# Editing a nanobody against a Natrialba TRAM domain protein

The target is a TRAM domain-containing protein from Natrialba. The site on it combines a helical stretch near the N-terminus, a proline-containing loop, and a short strand that runs into an acidic loop.

Target sequence: MTAIRDELAIAVGVGDRFCVEVAQCEGTLVATHPREGSPLDIAVVEGIDQLEGVPATPVEVEIEPRIVEDYVVGRLVAVDCSTPDLP

The binder is a nanobody (VHH), with this starting sequence: QVQLQESGGGLVQAGGSLRLSCAASGTSYIFAASGWYRQAPGKERELVAGILLRGGTNYADSVKSRFTISRDNAKNTVYLQMNSLKPEDTAVYYCAAAGGRINFREYWGQGTQVTVSS

Co-folded model of the target and the binder:
Amino acid sequence: MTAIRDELAIAVGVGDRFCVEVAQCEGTLVATHPREGSPLDIAVVEGIDQLEGVPATPVEVEIEPRIVEDYVVGRLVAVDCSTPDLP
Amino acid sequence: QVQLQESGGGLVQAGGSLRLSCAASGTSYIFAASGWYRQAPGKERELVAGILLRGGTNYADSVKSRFTISRDNAKNTVYLQMNSLKPEDTAVYYCAAAGGRINFREYWGQGTQVTVSS
């Protein structure tokens, strides 16, 4: 790890996918970042054209290398996500 | 424009200590990641220490346990406490920050000279 930009990208999980609960905050879908060490929470602002409202169940998002205000950008990949190791 | 200003460099005897400061101006935004780099003459710039907004820190092996990075968000300032300095620590030290309002762009200070004499 040779640059602080690289450390940031790793910490927020650029290119990784997460199953997250979203809520609307000031017109934007946001989620608490599930990775404790992430310096930023997630704004789900890409891939959302087909949503009809705030999803009631977790959604899968992929982290993009972009920031909007205090959030890292997430791209919606799927609704109703599940993980093999769900508690 | 966003600017980073280093201070606290100088000449110090081996075994001594210095504290570097990096103040961000031109923004009220707190960067998600900040760090210190150094570059000695004829050598490539290297990351010395990094700090994430939620407190995670990382250090180069050569400075681990001797240097401590910290931040004061109220002053929008990042610090590097350098203890047990060695002549090998002689370099220009640069502050850098990333994770601003729009992208992962890195911002850089102008550098401050640290010279450790034996």

All structures and binding effects here are computed, not measured. Residues are numbered sequentially along each chain, without an antibody numbering scheme. Each step makes one edit to the baseline, meaning the best design so far, which at first is the starting nanobody.

## Step 1: A32F

A32, in the binder's CDR1, rests against the target's L8, P39 and L40. The A32F mutant is expected to bind the target less avidly than the baseline and is set aside.

The ring keeps those contacts and reaches target I67 and D70, while the binder's bonds to target E69 disappear. The extra bulk probably shifts the surrounding loops, so touching more residues need not mean fitting better.

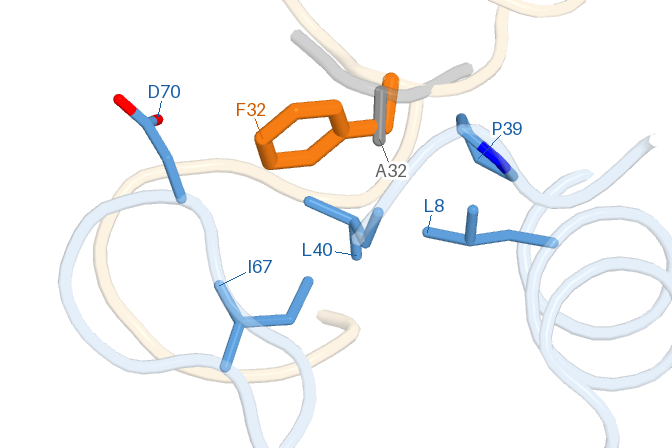
A32F, with the old side chain in gray, the new one in orange, and target L8, P39, L40, I67 and D70 in blue. These views use one predicted model apiece and draw its polar contacts as dashes; a bond that most other predictions lack is treated as absent in the text.

## Step 2: L52I

The binder's L52, in CDR2, only grazes target L8, A11, G37 and P39. The L52I variant's affinity is estimated to be lower than the baseline's, so leucine stays.

Isoleucine settles against target E7 and P39, and some bonds to E69 are lost elsewhere. It branches closer to the backbone than leucine does, a shape that may suit this space less well.

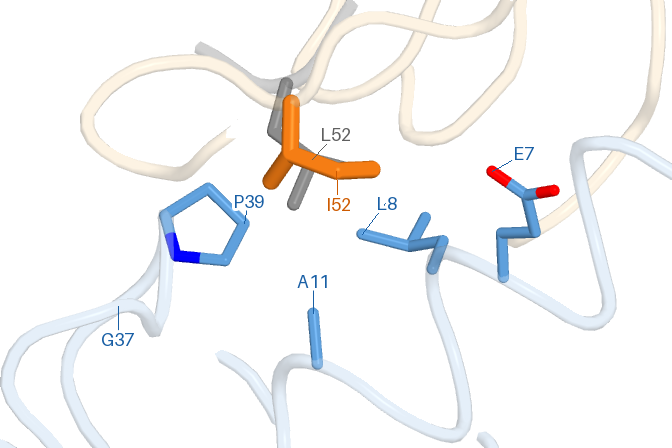
L52I beside target E7, L8, A11, G37 and P39.

## Step 3: F104L

F104, in the binder's CDR3, nestles among target R5, L8, A9, V14, P65, R66 and I67. Engineered into the baseline, F104L is predicted to loosen binding, and it is dropped.

Leucine still meets R5, L8, P65 and I67 but gives up A9, V14 and R66. Although hydrophobic, it seems too small to fill the pocket between helix and strand.

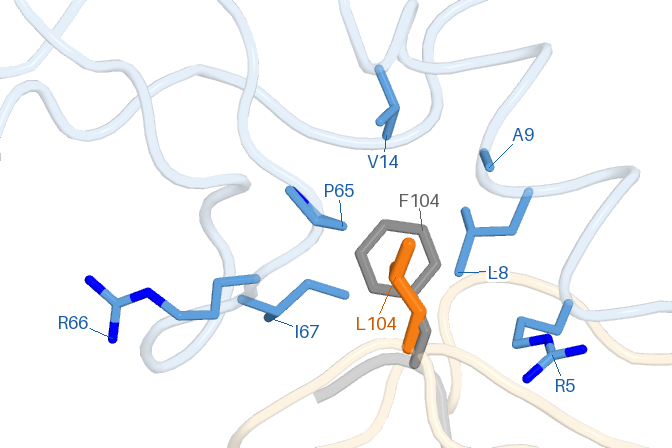
F104L among target R5, L8, A9, V14, P65, R66 and I67.

## Step 4: S34L

S34 of the binder's CDR1 makes only glancing contact with target I4. The binder bearing S34L is modelled to stick about as well as the baseline, which is retained.

Leucine engages I4 no more than serine does, and a few contacts lapse elsewhere, including that of binder A33 with target L8. The added hydrophobic surface apparently finds nothing useful to cover.

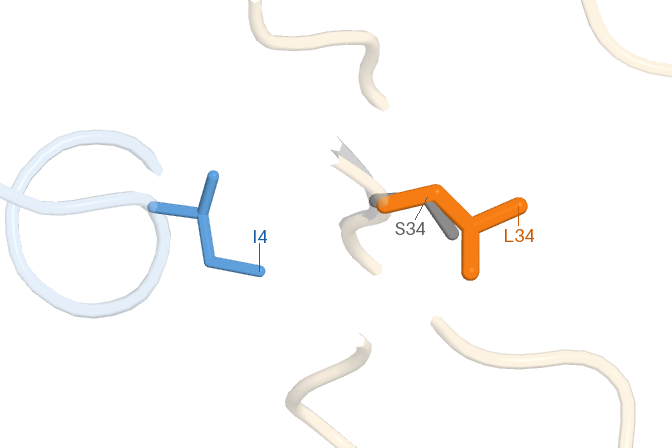
S34L near target I4.

## Step 5: G99R

The binder's G99, in CDR3, lies at the fringe of target L8 and I67. In simulations of the complex, the G99R variant binds far less favorably than the baseline and is discarded.

No reliable binding arrangement emerges, so its contacts cannot be read. A long, charged side chain may have no room beside these hydrophobic residues, or the loop may need glycine's backbone freedom.

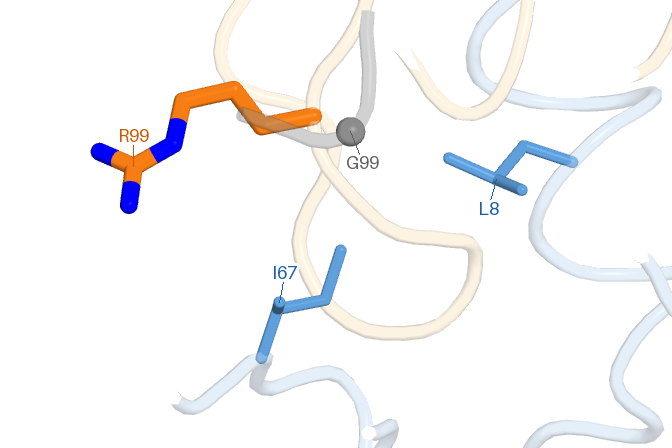
G99R laid onto the baseline's pose, with target L8 and I67.

## Step 6: G35Y

G35, in the binder's CDR1, just brushes target I4. Carrying G35Y, the binder forms an interaction predicted to be much weaker than the baseline's, so glycine remains.

The variant cannot be placed on the target with confidence. In the baseline, binder Y37, L47, A96 and A98 already surround I4, and another ring would plausibly crowd that space.

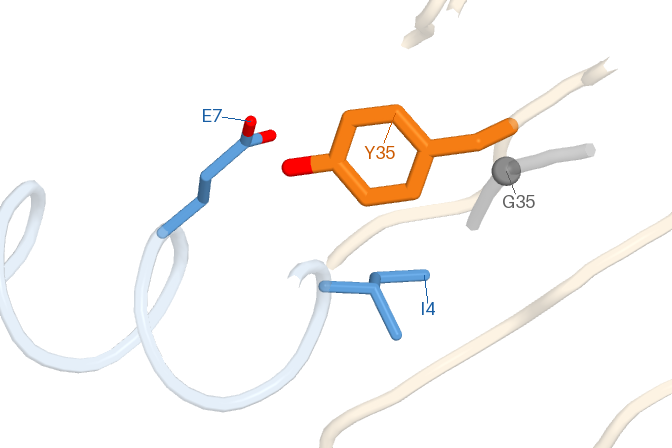
G35Y with target I4 and E7.

## Step 7: F104S

This edit puts serine in place of binder F104, whose ring spans the target's helix at L8 and strand at I67. The F104S mutant is expected to bind far less avidly than the baseline and is rejected.

The modelled complex is too uncertain to interpret. A small polar side chain would presumably leave the largely hydrophobic pocket empty.

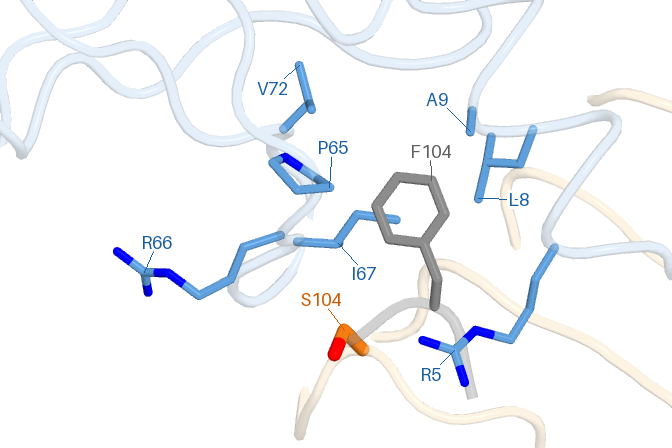
F104S with target residues including R5, L8, P65 and I67.

## Step 8: R101Q

R101, in the binder's CDR3, holds target E69 through a salt bridge and a hydrogen bond between backbones. The R101Q variant's affinity is estimated to be close to the baseline's, and the edit is not carried forward.

Glutamine loses both links and merely skims target I67, while binder F104 picks up target V72. The salt bridge may be worth little, as is common for charge pairs exposed to water.

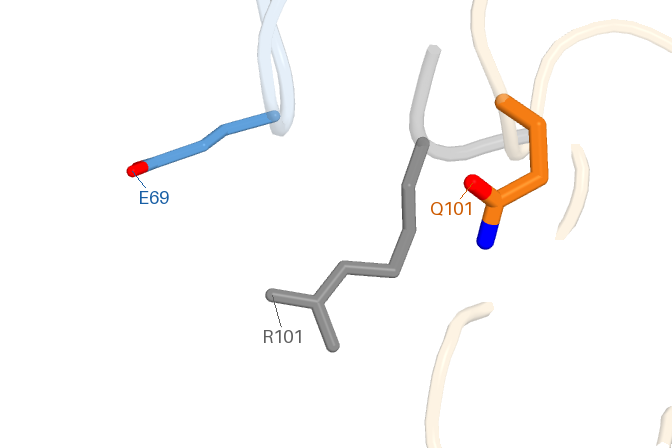
R101Q beside target E69.

## Step 9: F104I

Here isoleucine replaces binder F104 in the pocket lined by target R5, L8, A9, V14 and P65 through I67. Built into the baseline, F104I loosens the computed binding, so phenylalanine stays.

Isoleucine no longer reaches A9 or V14, and new contacts elsewhere, with target M1 and L8, do not compensate. As with leucine, a smaller aliphatic group appears to be an incomplete substitute for the flat ring.

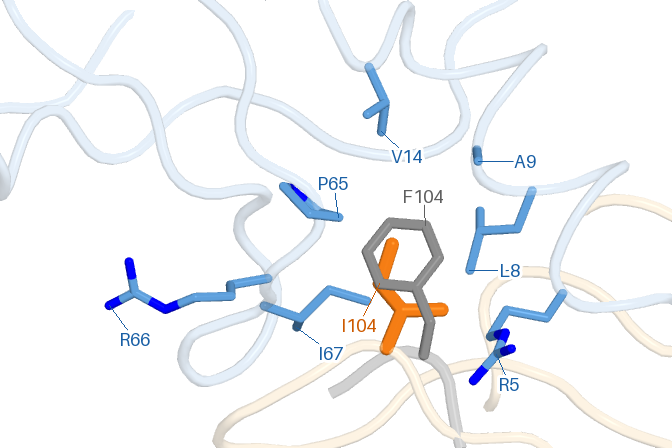
F104I among target R5, L8, A9, V14, P65, R66 and I67.

## Step 10: F104P

Binder F104, lodged between the target's helix and strand, now becomes proline. The binder bearing F104P is predicted to stick far worse than the baseline and is set aside.

No trustworthy pose is found. Proline probably reaches too little of the pocket, and its constrained backbone may also distort CDR3.

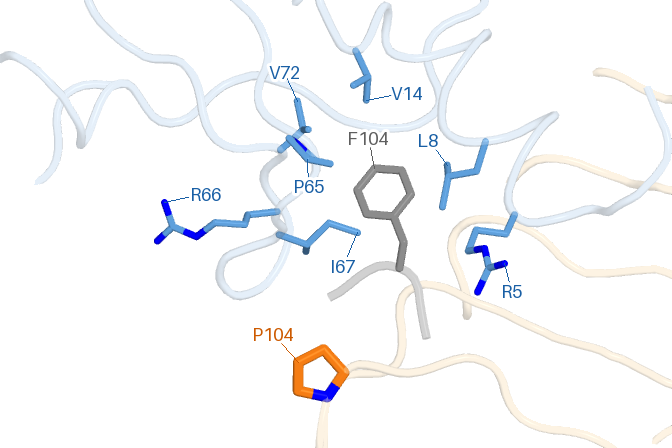
F104P laid onto the baseline's pose, with target residues including R5, L8, P65 and I67.

## Step 11: A98Y

The binder's A98, in CDR3, tucks against target I4 and R5. In simulations, the A98Y variant binds much less favorably than the baseline, so alanine is kept.

The variant's position on the target is unresolved. Where a methyl group already touches the helix, a tyrosine ring likely holds the partners apart.

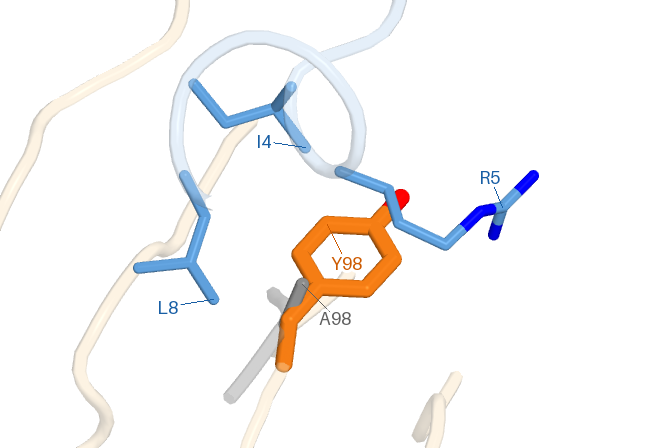
A98Y next to target I4, R5 and L8.

## Step 12: R54Y

R54, in the binder's CDR2, forms a salt bridge with target D41, hydrogen-bonds to the S38 backbone and leans on P39. Carrying R54Y, the binder forms a modelled interaction weaker than the baseline's, and the edit is dropped.

Of those contacts, tyrosine keeps only P39. This target loop seems to reward arginine's positive charge and hydrogen-bond donors more than an aromatic surface.

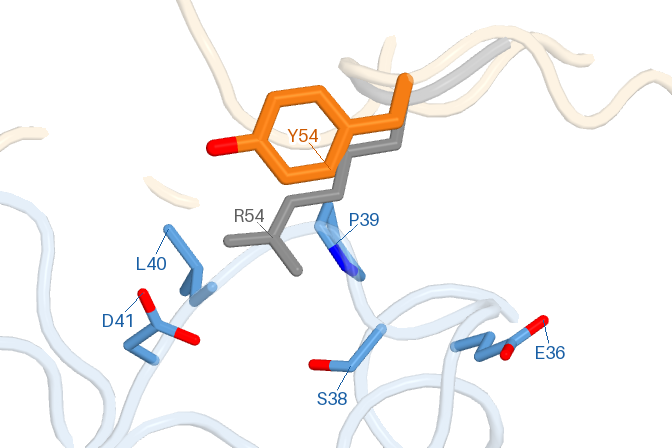
R54Y with target E36, S38, P39, L40 and D41.

## Step 13: N103D

N103, in the binder's CDR3, has only marginal contact with target I67. The N103D mutant is expected to bind more avidly than the baseline, and it becomes the new baseline.

Aspartate is just as peripheral to I67. Elsewhere, binder L52 closes onto target P39, and binder Y29 loses its hydrogen bond to the backbone of target E69. These contacts do not clearly explain the gain.

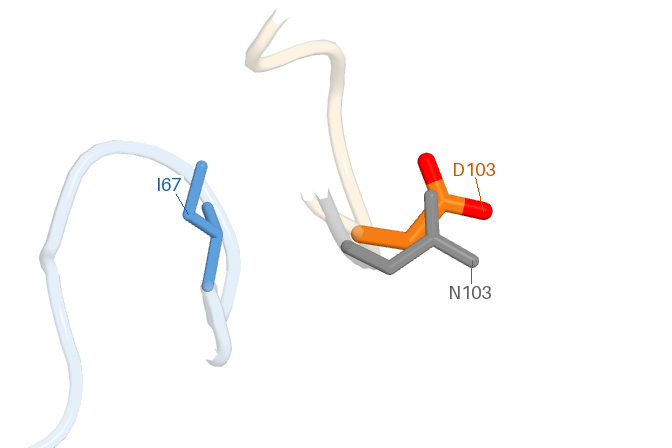
N103D near target I67.

## Step 14: I102G

The neighboring binder residue, I102, also does little more than graze target I67. Added to N103D, I102G gives an affinity estimated to be far higher than the baseline's, making I102G/N103D the baseline.

The backbone of G102 now hydrogen-bonds to that of target E69. Glycine can adopt conformations that are difficult for isoleucine, which probably lets CDR3 line up with the end of the target's strand at little cost in side-chain contact.

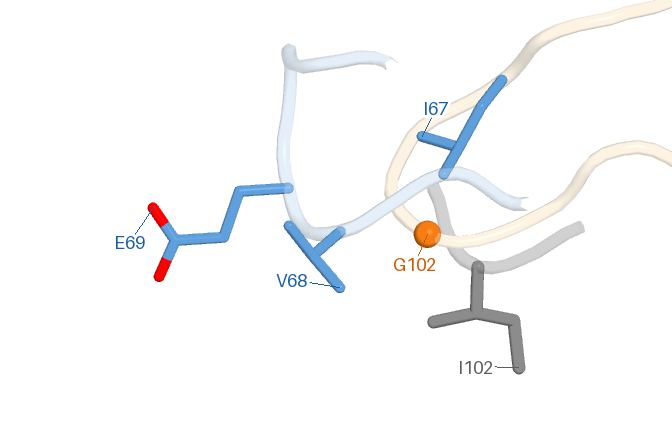
I102G alongside target I67, V68 and E69.

## Step 15: A32V

In this baseline, binder A32 still sits against target L8, P39 and L40. Introducing A32V is predicted to loosen binding, so alanine stays.

Valine touches the same residues, but binder R54 moves its hydrogen bond from the backbone of target S38 to that of P39, and CDR3 loses contacts with target E69 and R5. Together with A32F, this suggests that even modest extra bulk disturbs the fit.

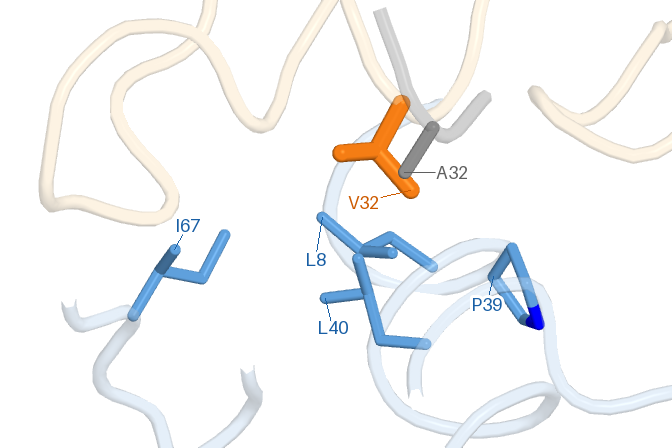
A32V with target L8, P39, L40 and I67.

## Step 16: A98W

Tryptophan replaces binder A98, whose methyl group meets target I4 and R5. The binder bearing A98W is computed to stick far worse than the baseline and is discarded.

As with tyrosine, no dependable complex results. The simplest reading is that the space against the helix cannot hold a large ring.

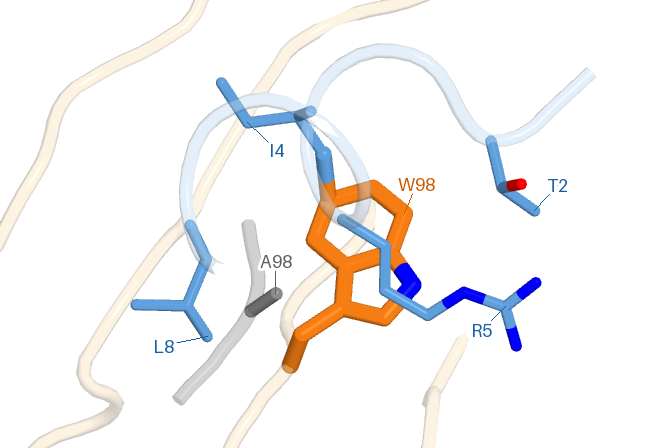
A98W next to target T2, I4, R5 and L8.

## Step 17: R105N

R105, in the binder's CDR3, has no consistent contact with the target. In simulations, the R105N variant binds about as favorably as the baseline, which stays unchanged.

Asparagine lightly brushes target R5, and binder F104 gains a backbone hydrogen bond with that residue. The side chain at 105 probably contributes little in either form.

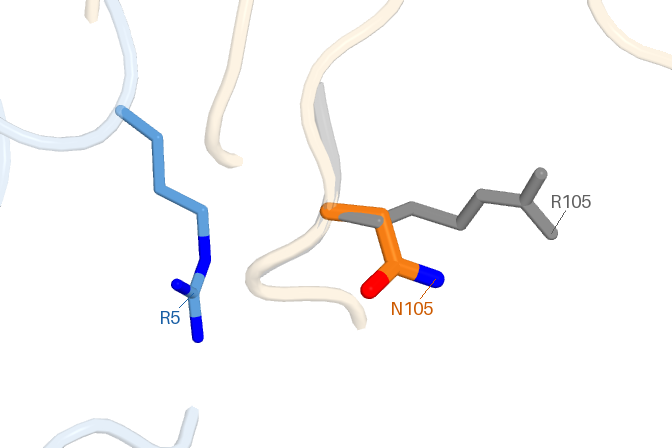
R105N near target R5.

## Step 18: L52A

Binder L52, in CDR2, now lies against target A11 and P39. Carrying L52A, the binder forms an interaction predicted to be far weaker than the baseline's, and the edit is rejected.

Alanine keeps P39 but loses A11. Binder A32 also lets go of target P39, and binder Y37 of target A3, while new contacts with target L40, I67 and D70 fail to compensate. Taken with L52I, this suggests that leucine's length and shape help bridge the target's helix and loop.

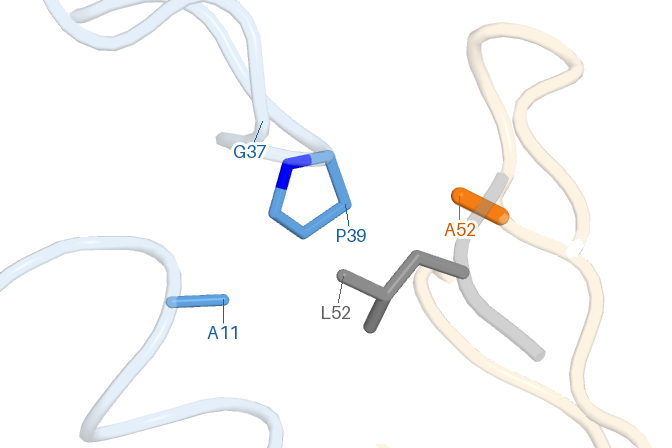
L52A beside target A11, G37 and P39.

## The resulting design

The best design overall is I102G/N103D, which is predicted to bind far better than the starting nanobody, with a confidently modelled interface.

Its sequence is: QVQLQESGGGLVQAGGSLRLSCAASGTSYIFAASGWYRQAPGKERELVAGILLRGGTNYADSVKSRFTISRDNAKNTVYLQMNSLKPEDTAVYYCAAAGGRGDFREYWGQGTQVTVSS

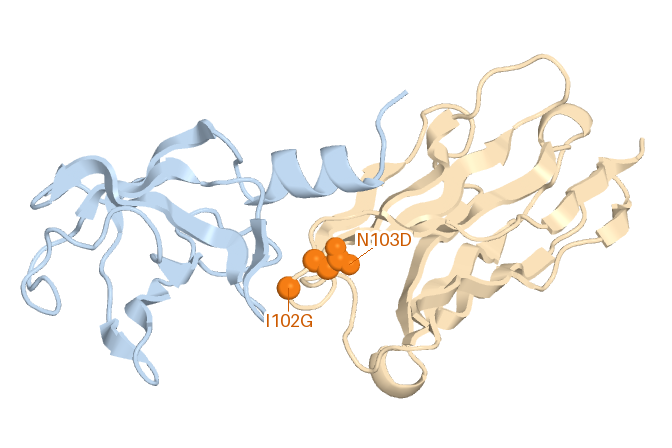
The whole final complex, with the target in pale blue, the binder in pale orange and the I102G/N103D edits as orange spheres.

## What this target wants from a binder

The predictions favor a hydrophobic core built around the target's N-terminal helix. Binder F104 fills the pocket between target L8 and I67, where smaller hydrophobic residues do worse, and serine or proline far worse. Binder A33, Y37, A96 and A98 enclose target I4, although of these only A98 is tested by an edit. At the target's P39 loop, the favored binder residues are leucine at 52 and arginine at 54, the latter pairing with target D41.

Small side chains appear to matter as much as large ones. The models prefer alanine at binder positions 32 and 98 and glycine at 35 and 99, where every enlargement tried lowers predicted binding. The largest computed gain comes from glycine at 102, whose backbone bonds to target E69. Aspartate at 103 also helps, for reasons that remain unclear.

The edits tried at binder positions 34, 101 and 105 make little predicted difference. Overall, the predictions favor keeping F104, L52 and R54, letting the CDR3 backbone approach the target, and avoiding extra bulk at 32, 35, 98 and 99.